Researcher: How does the starting antibody Fv sit on its target, an Xre family antitoxin from Eubacteriales?

Target: MTDGAALRDWIKSRGFTLKYVSGCLGITPQGLWKKLDGETEFKASEIATFVATLGMSTQVRDTIFFKQNVELKSTNKIEED

Starting design: VH: EVHLVESGGGLVQPGRSLRLSCAASGFTSDKDITHWVRQAPGKGLEWVSDIVSRGGVTGYADSVKGRFTVSRDNAKNSLYLQMNSLRGEDTAIYYCAKTEVYDPGDEVIVEHVWGQGTTVTVSS VL: DIQMTQSPILLSASVGDRVTITCRASQSNDFSPNWYQQRTNGSPRLLIYADNLLHSGVPSRFSGSGSGTDFTLTINSLQPDDEADYYCQQYLGGFRRTFGAGTRLEIK

Here is the predicted structure of the unmutated complex.
């Protein structure tokens, strides 16, 4: 589950605009707004673009995109987070 | 795999103009960014400009701002660097480089490639 | 403005050695440098992205590490073909991609 508030803060702290970020992701700014609001999920290739193209650390990636991702093998139960 | 070929370099006098090309061949994705990077003789790498997959130029190094313009022709898979008001300090090898991210279905692939460079010499 | 310092400028070592190259930022901003290799008369190539992710085709004797302001490229078991210039790169102020000044690695 993506932490949209943390992602917005990360984007702003790096001096990126949403237009620049959406361009790198190959989506519209509106599409990015929806993902930041949690209406749609980020694809694996979009998450990789933050890392490979936008300079996000793997630690920040895990914190933002994989919050409470321990035991993802459990069938949609989050007993162990 | 993406391959990049730069062209258009040469010897020019100060104050003149030159247009470089970067032609991409092979597979390309909608999640890419292409860079112009230059390297003066005996010096390190210097970022010049970027362009993102939706055709937006992100900015220019202060040393070239107002003189250089990047453009893209998606139909030709080509990136261009228009260099005006050239100076001696613009003498360099000019590279294009590209980062692409794509997902063919079973793993995400990050591909990063450089061209061989094209040499620009600005001499009076 | 975030400044970036790469050290050493020149490094001389022998085949089989372990060497490190440092990239230091003037302040922490959760960025992850890329590392590039450029052999004499060659184009640069990506070794490491996002600080510690090995690019495809790069030998595992290359590694990156670091956090905060200090990042290192490590080359274990140095090979003759590792003689090259090495650059770190990071974003400074939005979308500007700044390279470190470079480190020349010479093999004895």
């Amino acid at each position: 589950m993506t932490d949209g508030a943390a992602l917005r803060d990360w984007i702003k702290s790096r001096g990126f605009t949403l237009k620049y970020v959406s361009g790198c992701l190959g989506i519209t700014p509106q599409g990015l707004w929806k993902k930041l609001d949690g209406e749609t999920e980020f694809k694996a290739s979009e998450i990789a673009t933050f890392v490979a193209t936008l300079g996000m650390s793997t630690q920040v990636r895990d914190t933002i995109f994989f919050k409470q991702n321990v035991e993802l093998k459990s069938t949609n139960k989050i007993e162990e987070d | 795999e993406v391959h990049l070929v730069e062209s258009g370099g040469g010897l020019v006098q100060p104050g003149r103009s030159l247009r470089l090309s970067c032609a991409a061949s092979g597979f390309t994705s909608d999640k890419d960014i292409t860079h112009w990077v230059r390297q003066a003789p005996g010096k390190g790498l210097e970022w010049v400009s970027d362009i993102v997959s939706r055709g937006g130029v992100t900015g220019y190094a202060d040393s070239v701002k107002g003189r250089f313009t990047v453009s893209r022709d998606n139909a030709k898979n080509s990136l261009y660097l228009q260099m005006n008001s050239l100076r001696g300090e613009d003498t360099a090898i000019y590279y294009c480089a590209k980062t692409e991210v794509y997902d063919p279905g079973d793993e995400v692939i990050v591909e990063h490639v450089w061209g061989q460079g094209t040499t620009v010499t600005v001499s009076s | 403005d975030i400044q970036m310092t790469q050290s050493p400028i020149l490094l001389s070592a022998s085949v089989g050695d372990r060497v490190t190259i440092t990239c230091r930022a003037s302040q922490s901003n959760d960025f992850s440098p890329n590392w590039y290799q450029q052999r004499t008369n060659g184009s640069p190539r990506l070794l490491i992205y996002a600080d510690n992710l090995l690019h495809s085709g790069v030998p595992s004797r290359f590694s990156g590490s670091g956090s905060g302001t200090d990042f290192t490229l490590t080359i274990n078991s140095l090979q003759p073909d590792d003689e090259a210039d090495y650059y770190c790169q990071q974003y400074l102020g939005g979308f500007r991609r700044t390279f470190g000044a470079g480190t020349r690695l010479e093999i004895k």

Modeller: The heavy chain covers target Tyr20 to Ile27 and the helix around Ser45. The light chain meets target Arg14, Phe16, Tyr20 and Val51 to Thr58. Numbering is sequential along each chain. All structures and binding outcomes here are computed, not measured.

Researcher: What does heavy R54I do?

Modeller: Predicted binding is essentially unchanged, so the baseline stays. Arginine lies against target Gly23, Gly26 and Ile27, hydrogen bonding to the backbone of the latter two. Isoleucine touches only Gly26, so those bonds seem dispensable.

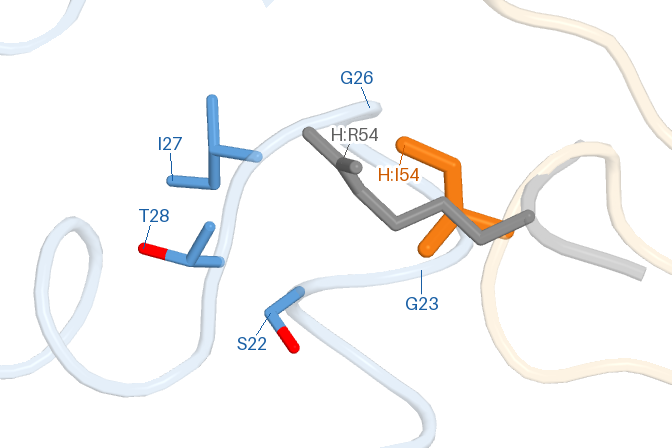
Heavy R54I near target Gly26 and Ile27, with the old side chain gray, the new one orange and the target blue. Dashes in these pictures mark polar contacts in a single prediction; a bond that most other predictions lack is treated as absent in the text.

Researcher: And light F95R?

Modeller: It is a predicted gain and becomes the baseline. Phenylalanine contacts target Tyr20, while arginine reaches both Tyr20 and Phe16. Its long, positively charged side chain plausibly suits these aromatic rings.

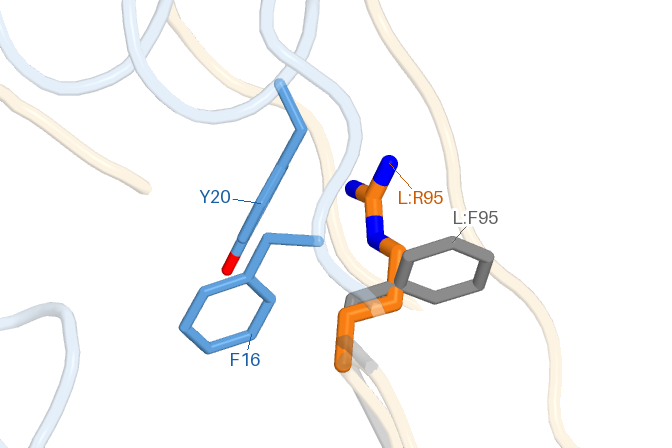
Light F95R beside target Phe16 and Tyr20.

Researcher: What about heavy K31R + D32S + V57D?

Modeller: Predicted affinity is higher, and all three carry forward. Arg31 keeps lysine's contacts, adding hydrogen bonds to target Ser45 and the Leu25 backbone and a salt bridge to Glu46. Ser32 grazes target Cys24. Asp57 trades valine's contact with target Tyr20 for a salt bridge to Lys19. Charge pairing may help, but no swap is isolated.

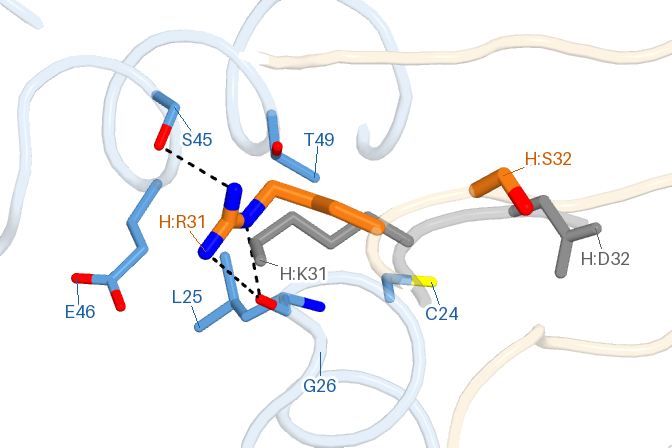
Heavy K31R + D32S near target Cys24, Leu25, Ser45 and Glu46.

Researcher: Next, heavy D57V + light F31G + light Y91L?

Modeller: The result is computed to be neutral, and the baseline holds. Heavy Val57 loses the bridge to target Lys19, and light Gly31 gives up most of the ring's contact with Arg14, Phe16 and Gly55. Light Leu91 still meets target Phe16 and Leu54 and adds Tyr20 and Arg14, perhaps compensating.

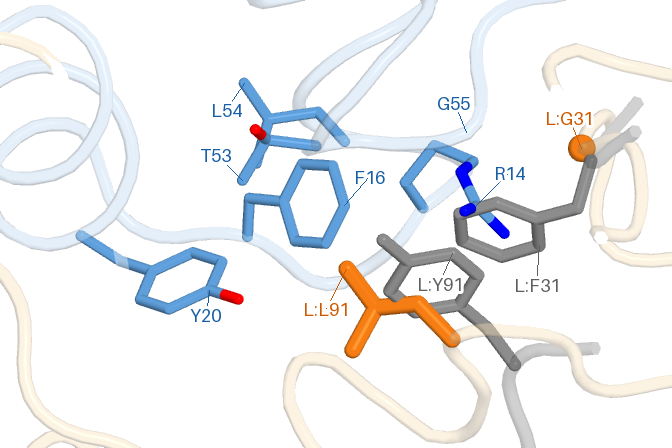
Light Y91L + F31G near target Arg14, Phe16 and Leu54.

Researcher: How does heavy D106G + heavy V108E + light F31M fare?

Modeller: Predicted binding is weaker. Heavy 106 has no lasting contact either way. Heavy Glu108 puts a charge against uncharged target Ala44, Ser45 and Ala48, a possible cost. Light Met31 keeps target Arg14 but loses Phe16 and Gly55, though glycine there was tolerated in the previous combination.

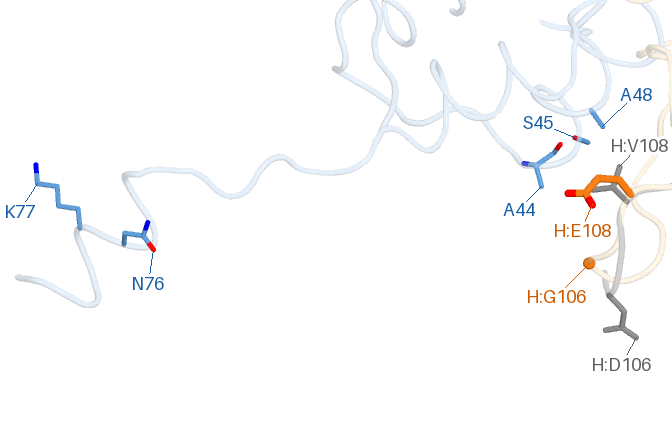
Heavy V108E + D106G with target Ala44, Ser45 and Ala48.

Researcher: Heavy D30R?

Modeller: There is no clear predicted change, so it is set aside. Aspartate only skims target Gly23 and Gly26. Arginine sits near the like charge of target Lys43, apparently at little cost.

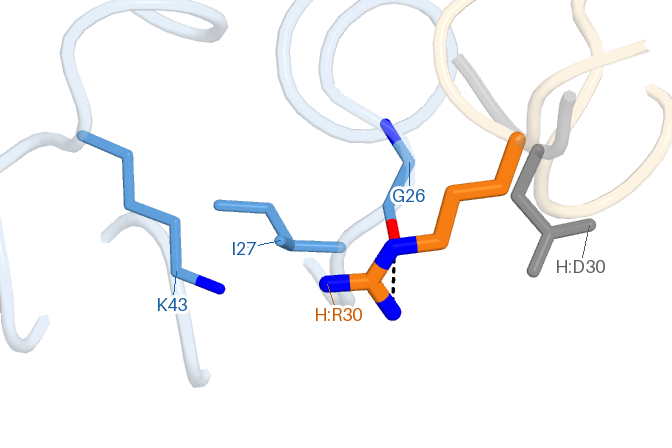
Heavy D30R near target Gly26 and Lys43.

Researcher: What comes of light S32G + Y91A + G93S?

Modeller: Predicted affinity is level, leaving the baseline in place. Gly32 keeps the backbone hydrogen bond to target Gly55, which needs no side chain, and position 93 still just brushes Arg14. Ala91 loses tyrosine's contacts with target Phe16 and Thr53 to Gly55, surprisingly without a net penalty.

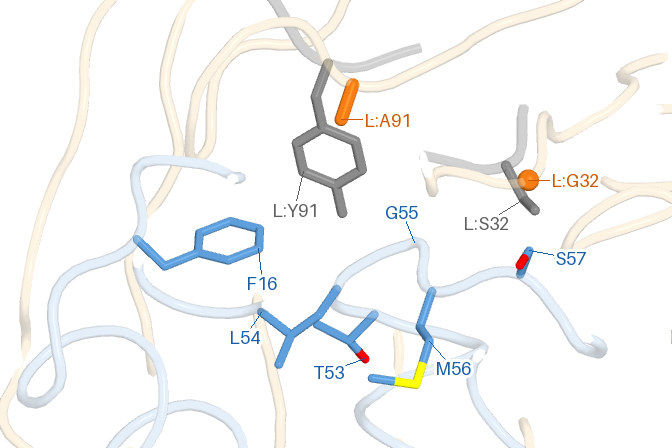
Light S32G + Y91A near target Phe16 and Thr53 to Ser57.

Researcher: And heavy R54A + light F31S + light G94D?

Modeller: This is computed to be neutral and is not kept. Heavy Ala54 makes a backbone hydrogen bond with target Gly23. Light Ser31 replaces ring contacts with a hydrogen bond to target Arg14, while light Asp94 loses glycine's backbone bond to that residue. These changes may offset each other.

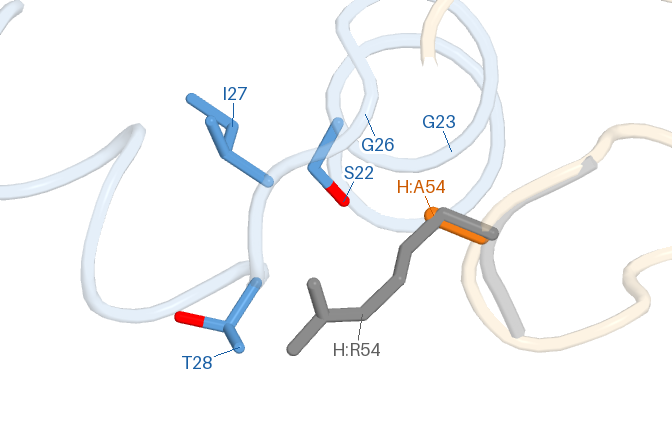
Heavy R54A beside target Gly23 and Gly26.

Researcher: What happens with heavy V101R + light S32G + light Y91V?

Modeller: A large predicted loss. Heavy Val101 rests against target Ser45 and Ala48, whereas arginine bonds to Thr49 and the Cys24 backbone, and heavy Arg31 loses its hydrogen bonds. Light Val91 retains only target Phe16. Since light Gly32 and a smaller residue at 91 were tolerated together, the bulky arginine is the likeliest cause.

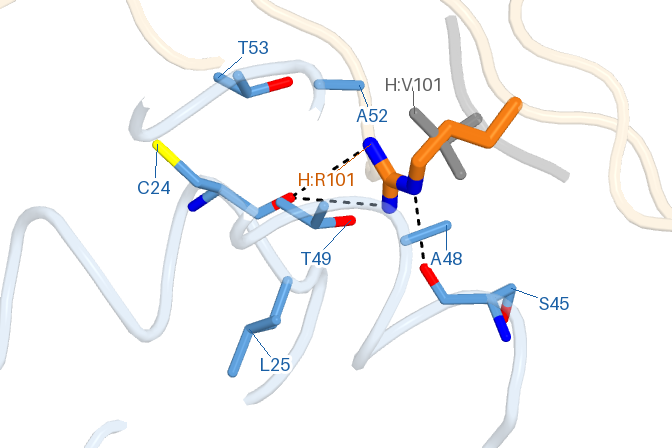
Heavy V101R among target Cys24, Ser45, Ala48 and Thr49.

Researcher: Heavy G55N + light Y91H + light R97Q?

Modeller: Predicted binding is stronger, making this the baseline. Heavy Asn55 adds a hydrogen bond to the target Lys19 backbone, where glycine had no lasting contact. Light His91 preserves tyrosine's contacts with target Phe16 and Leu54 and its bond to the Thr53 backbone. Light Gln97 gives up arginine's bond to Thr53. The credit cannot be divided.

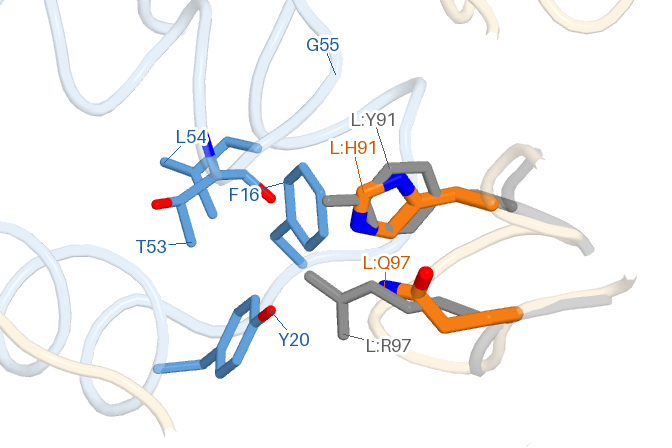
Light Y91H + R97Q near target Phe16, Thr53 and Leu54.

Researcher: How about heavy D50I + light H91R + light G94L?

Modeller: Predicted affinity is much lower. Heavy Ile50 leans further onto target Tyr20. Light Arg91 leaves target Phe16 and Leu54 for the Val51 and Ala52 backbone, and light Leu94 exchanges the Arg14 backbone bond for Tyr20 contact. Light Phe31 also loses target Arg14 and Phe16, suggesting that whole patch is disturbed.

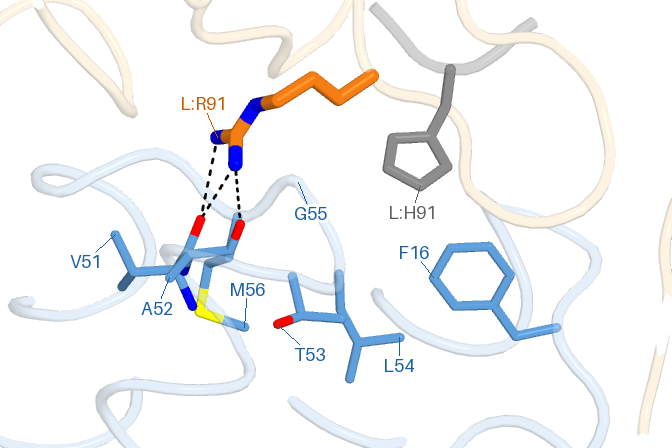
Light H91R with target Phe16 and Val51 to Met56.

Researcher: And heavy Y102F + heavy D103L + light R95S?

Modeller: The combination is computed to be strongly unfavorable. Both heavy positions lose their faint contact with target Ser45, and light Ser95 no longer reaches Tyr20. Light Asp30 also loses its salt bridge to target Arg14. Shortening residue 95 plausibly contributes.

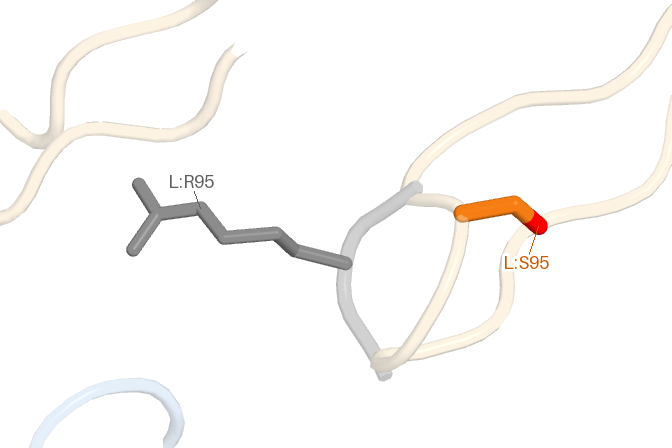
Light R95S, with the old binder laid onto the new pose and no target residue close enough to draw.

Researcher: Heavy V108T alone?

Modeller: Predicted binding holds steady, as does the baseline. Threonine, similar in shape to valine, keeps target Ser45 but loses Ala44, while heavy Asp103 gains a hydrogen bond to Ser45. A small polar group seems acceptable here.

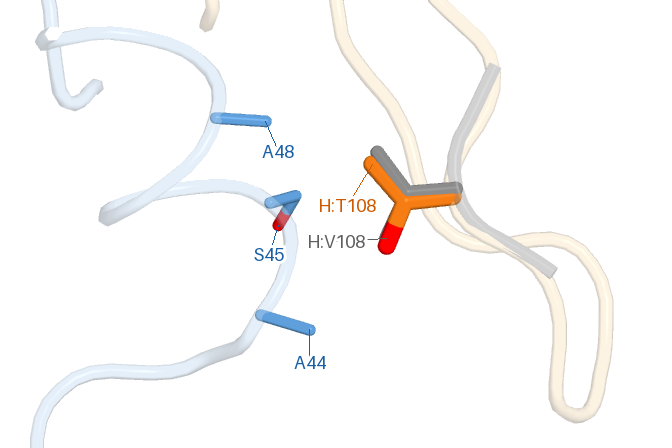
Heavy V108T near target Ala44 and Ser45.

Researcher: What about heavy D57I + light F31N + light Y49E?

Modeller: Predicted binding is far weaker. Heavy Ile57 touches target Lys19 and Tyr20 without a salt bridge, and light Asn31 leaves Arg14 and Phe16 for Gly55 and Ser57. Light Glu49 loses tyrosine's hold on target Val51 and Ala52. The other two positions have tolerated swaps, so suspicion falls on 49.

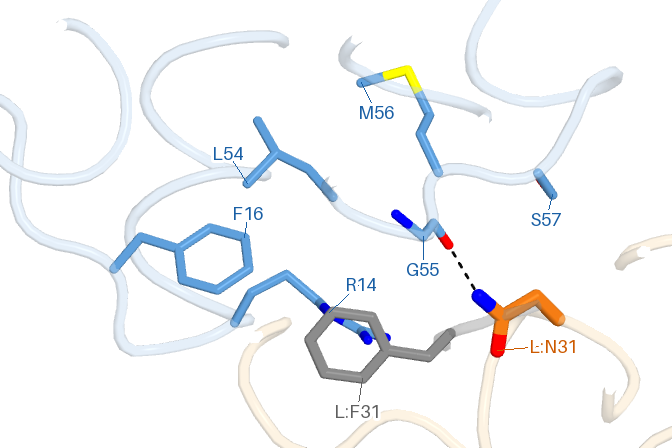
Light F31N near target Arg14, Phe16, Gly55 and Ser57.

Researcher: Heavy D50S?

Modeller: It is a predicted loss. Aspartate only grazes target Tyr20, and serine has no lasting contact. The effect may be indirect, since heavy Asp57 loses its bridge to target Lys19 and light His91 loses Phe16.

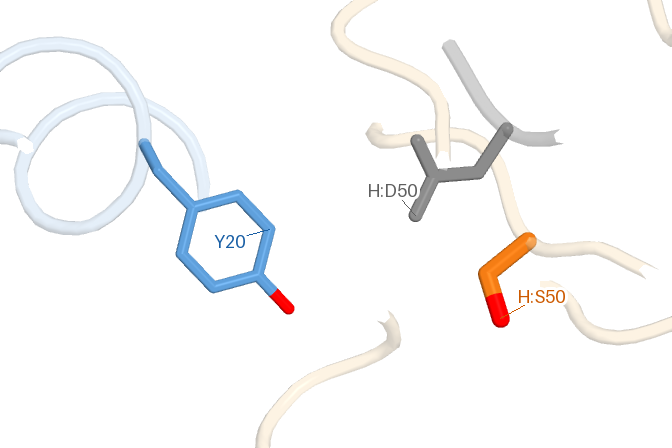
Heavy D50S beside target Tyr20.

Researcher: And heavy R54L + light G94K + light R95I?

Modeller: This is computed to be unfavorable. Heavy Leu54 touches target Gly26 and Ile27 without arginine's hydrogen bond. Light Lys94 loses the bond to target Arg14, and light Ile95 loses Tyr20. Given the earlier tolerance at heavy 54, the light swaps are likelier causes.

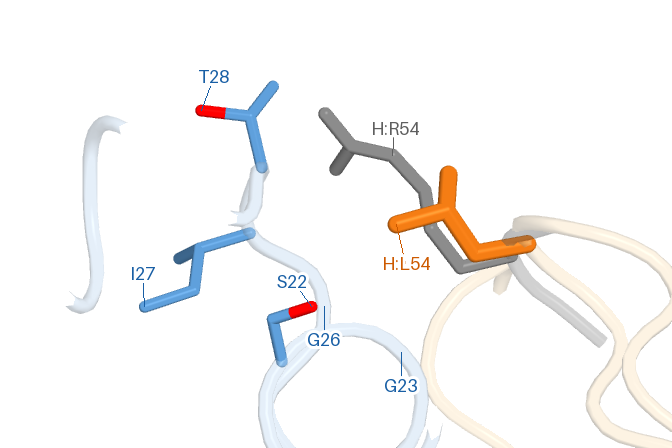
Heavy R54L near target Gly26 and Ile27.

Researcher: What does light Y49R do?

Modeller: Predicted affinity is far lower, and the complex cannot be placed reliably. This framework tyrosine covers target Val51 and Ala52, a nonpolar patch that probably suits a ring better than a charge.

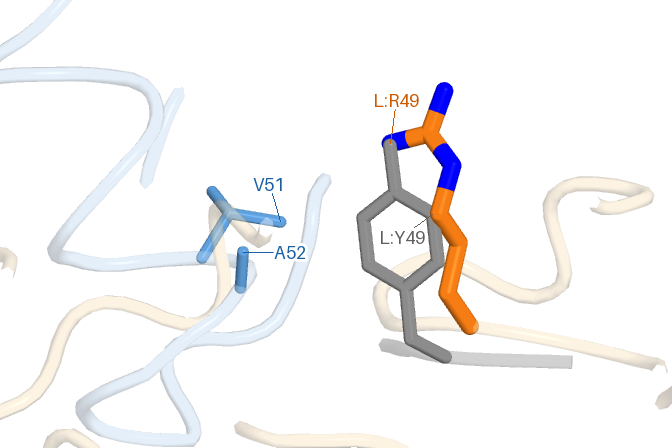
Light Y49R laid onto the earlier pose, with target Val51 and Ala52.

Researcher: And heavy V101P + heavy Y102I + light A50I?

Modeller: It brings a large predicted loss, with a pose too uncertain to read new contacts. In the baseline, heavy Val101 meets target Ser45 and Ala48, heavy Tyr102 skims Ser45, and light Ala50 brushes Val51, Met56 and Thr58. Proline might distort the loop, or isoleucine crowd the interface.

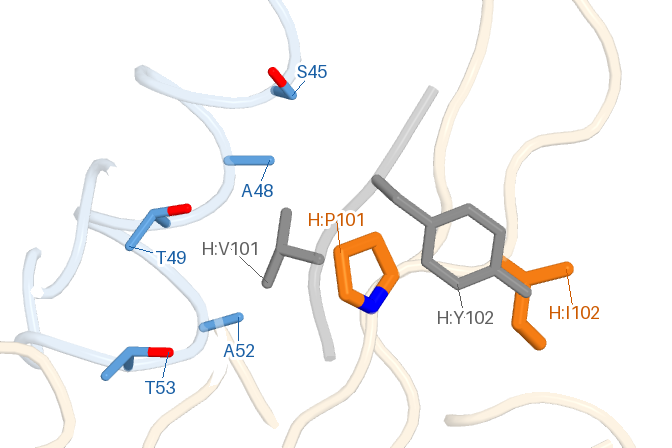
Heavy V101P + Y102I laid onto the earlier pose, near target Ser45 and Ala48.

Researcher: Which design comes out best overall?

Modeller: The one carrying heavy K31R + D32S + G55N + V57D and light Y91H + F95R + R97Q. Its modelled interface is confident, and predicted binding is far stronger than at the start.

Final design: VH: EVHLVESGGGLVQPGRSLRLSCAASGFTSDRSITHWVRQAPGKGLEWVSDIVSRNGDTGYADSVKGRFTVSRDNAKNSLYLQMNSLRGEDTAIYYCAKTEVYDPGDEVIVEHVWGQGTTVTVSS VL: DIQMTQSPILLSASVGDRVTITCRASQSNDFSPNWYQQRTNGSPRLLIYADNLLHSGVPSRFSGSGSGTDFTLTINSLQPDDEADYYCQQHLGGRRQTFGAGTRLEIK

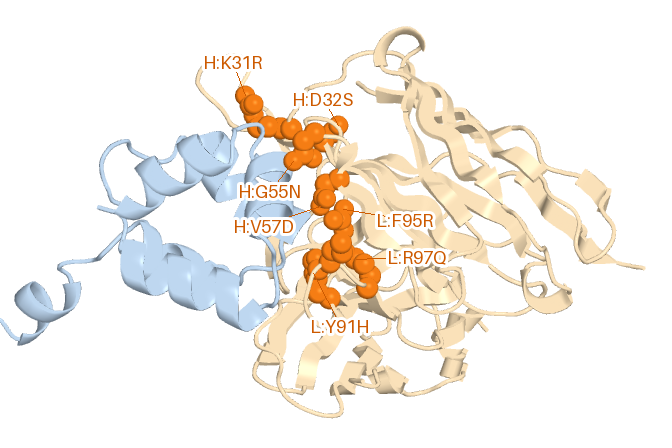
The final complex, with the target pale blue, the binder pale orange and side chains changed from the start as orange spheres.

Researcher: So what does this target want from a binder?

Modeller: The predictions favor the aromatic light Tyr49 over target Val51 and Ala52, the long light Arg95 against target Tyr20, and heavy Asp50 despite its scant contact. Compact, uncharged side chains at heavy 101 and 108 appear to suit the helix around target Ser45.

Heavy Arg31 by target Leu25, heavy Asn55 and Asp57 by Lys19, and light His91 by Phe16 and Leu54 are favored only as parts of combinations. Heavy 30 and 54 tolerate change.

The predictions argue against a charge at light 49 and serine at heavy 50. Less certainly, since these swaps came with others, they disfavor arginine or proline at heavy 101, glutamate at heavy 108, arginine at light 91 and shorter side chains at light 95.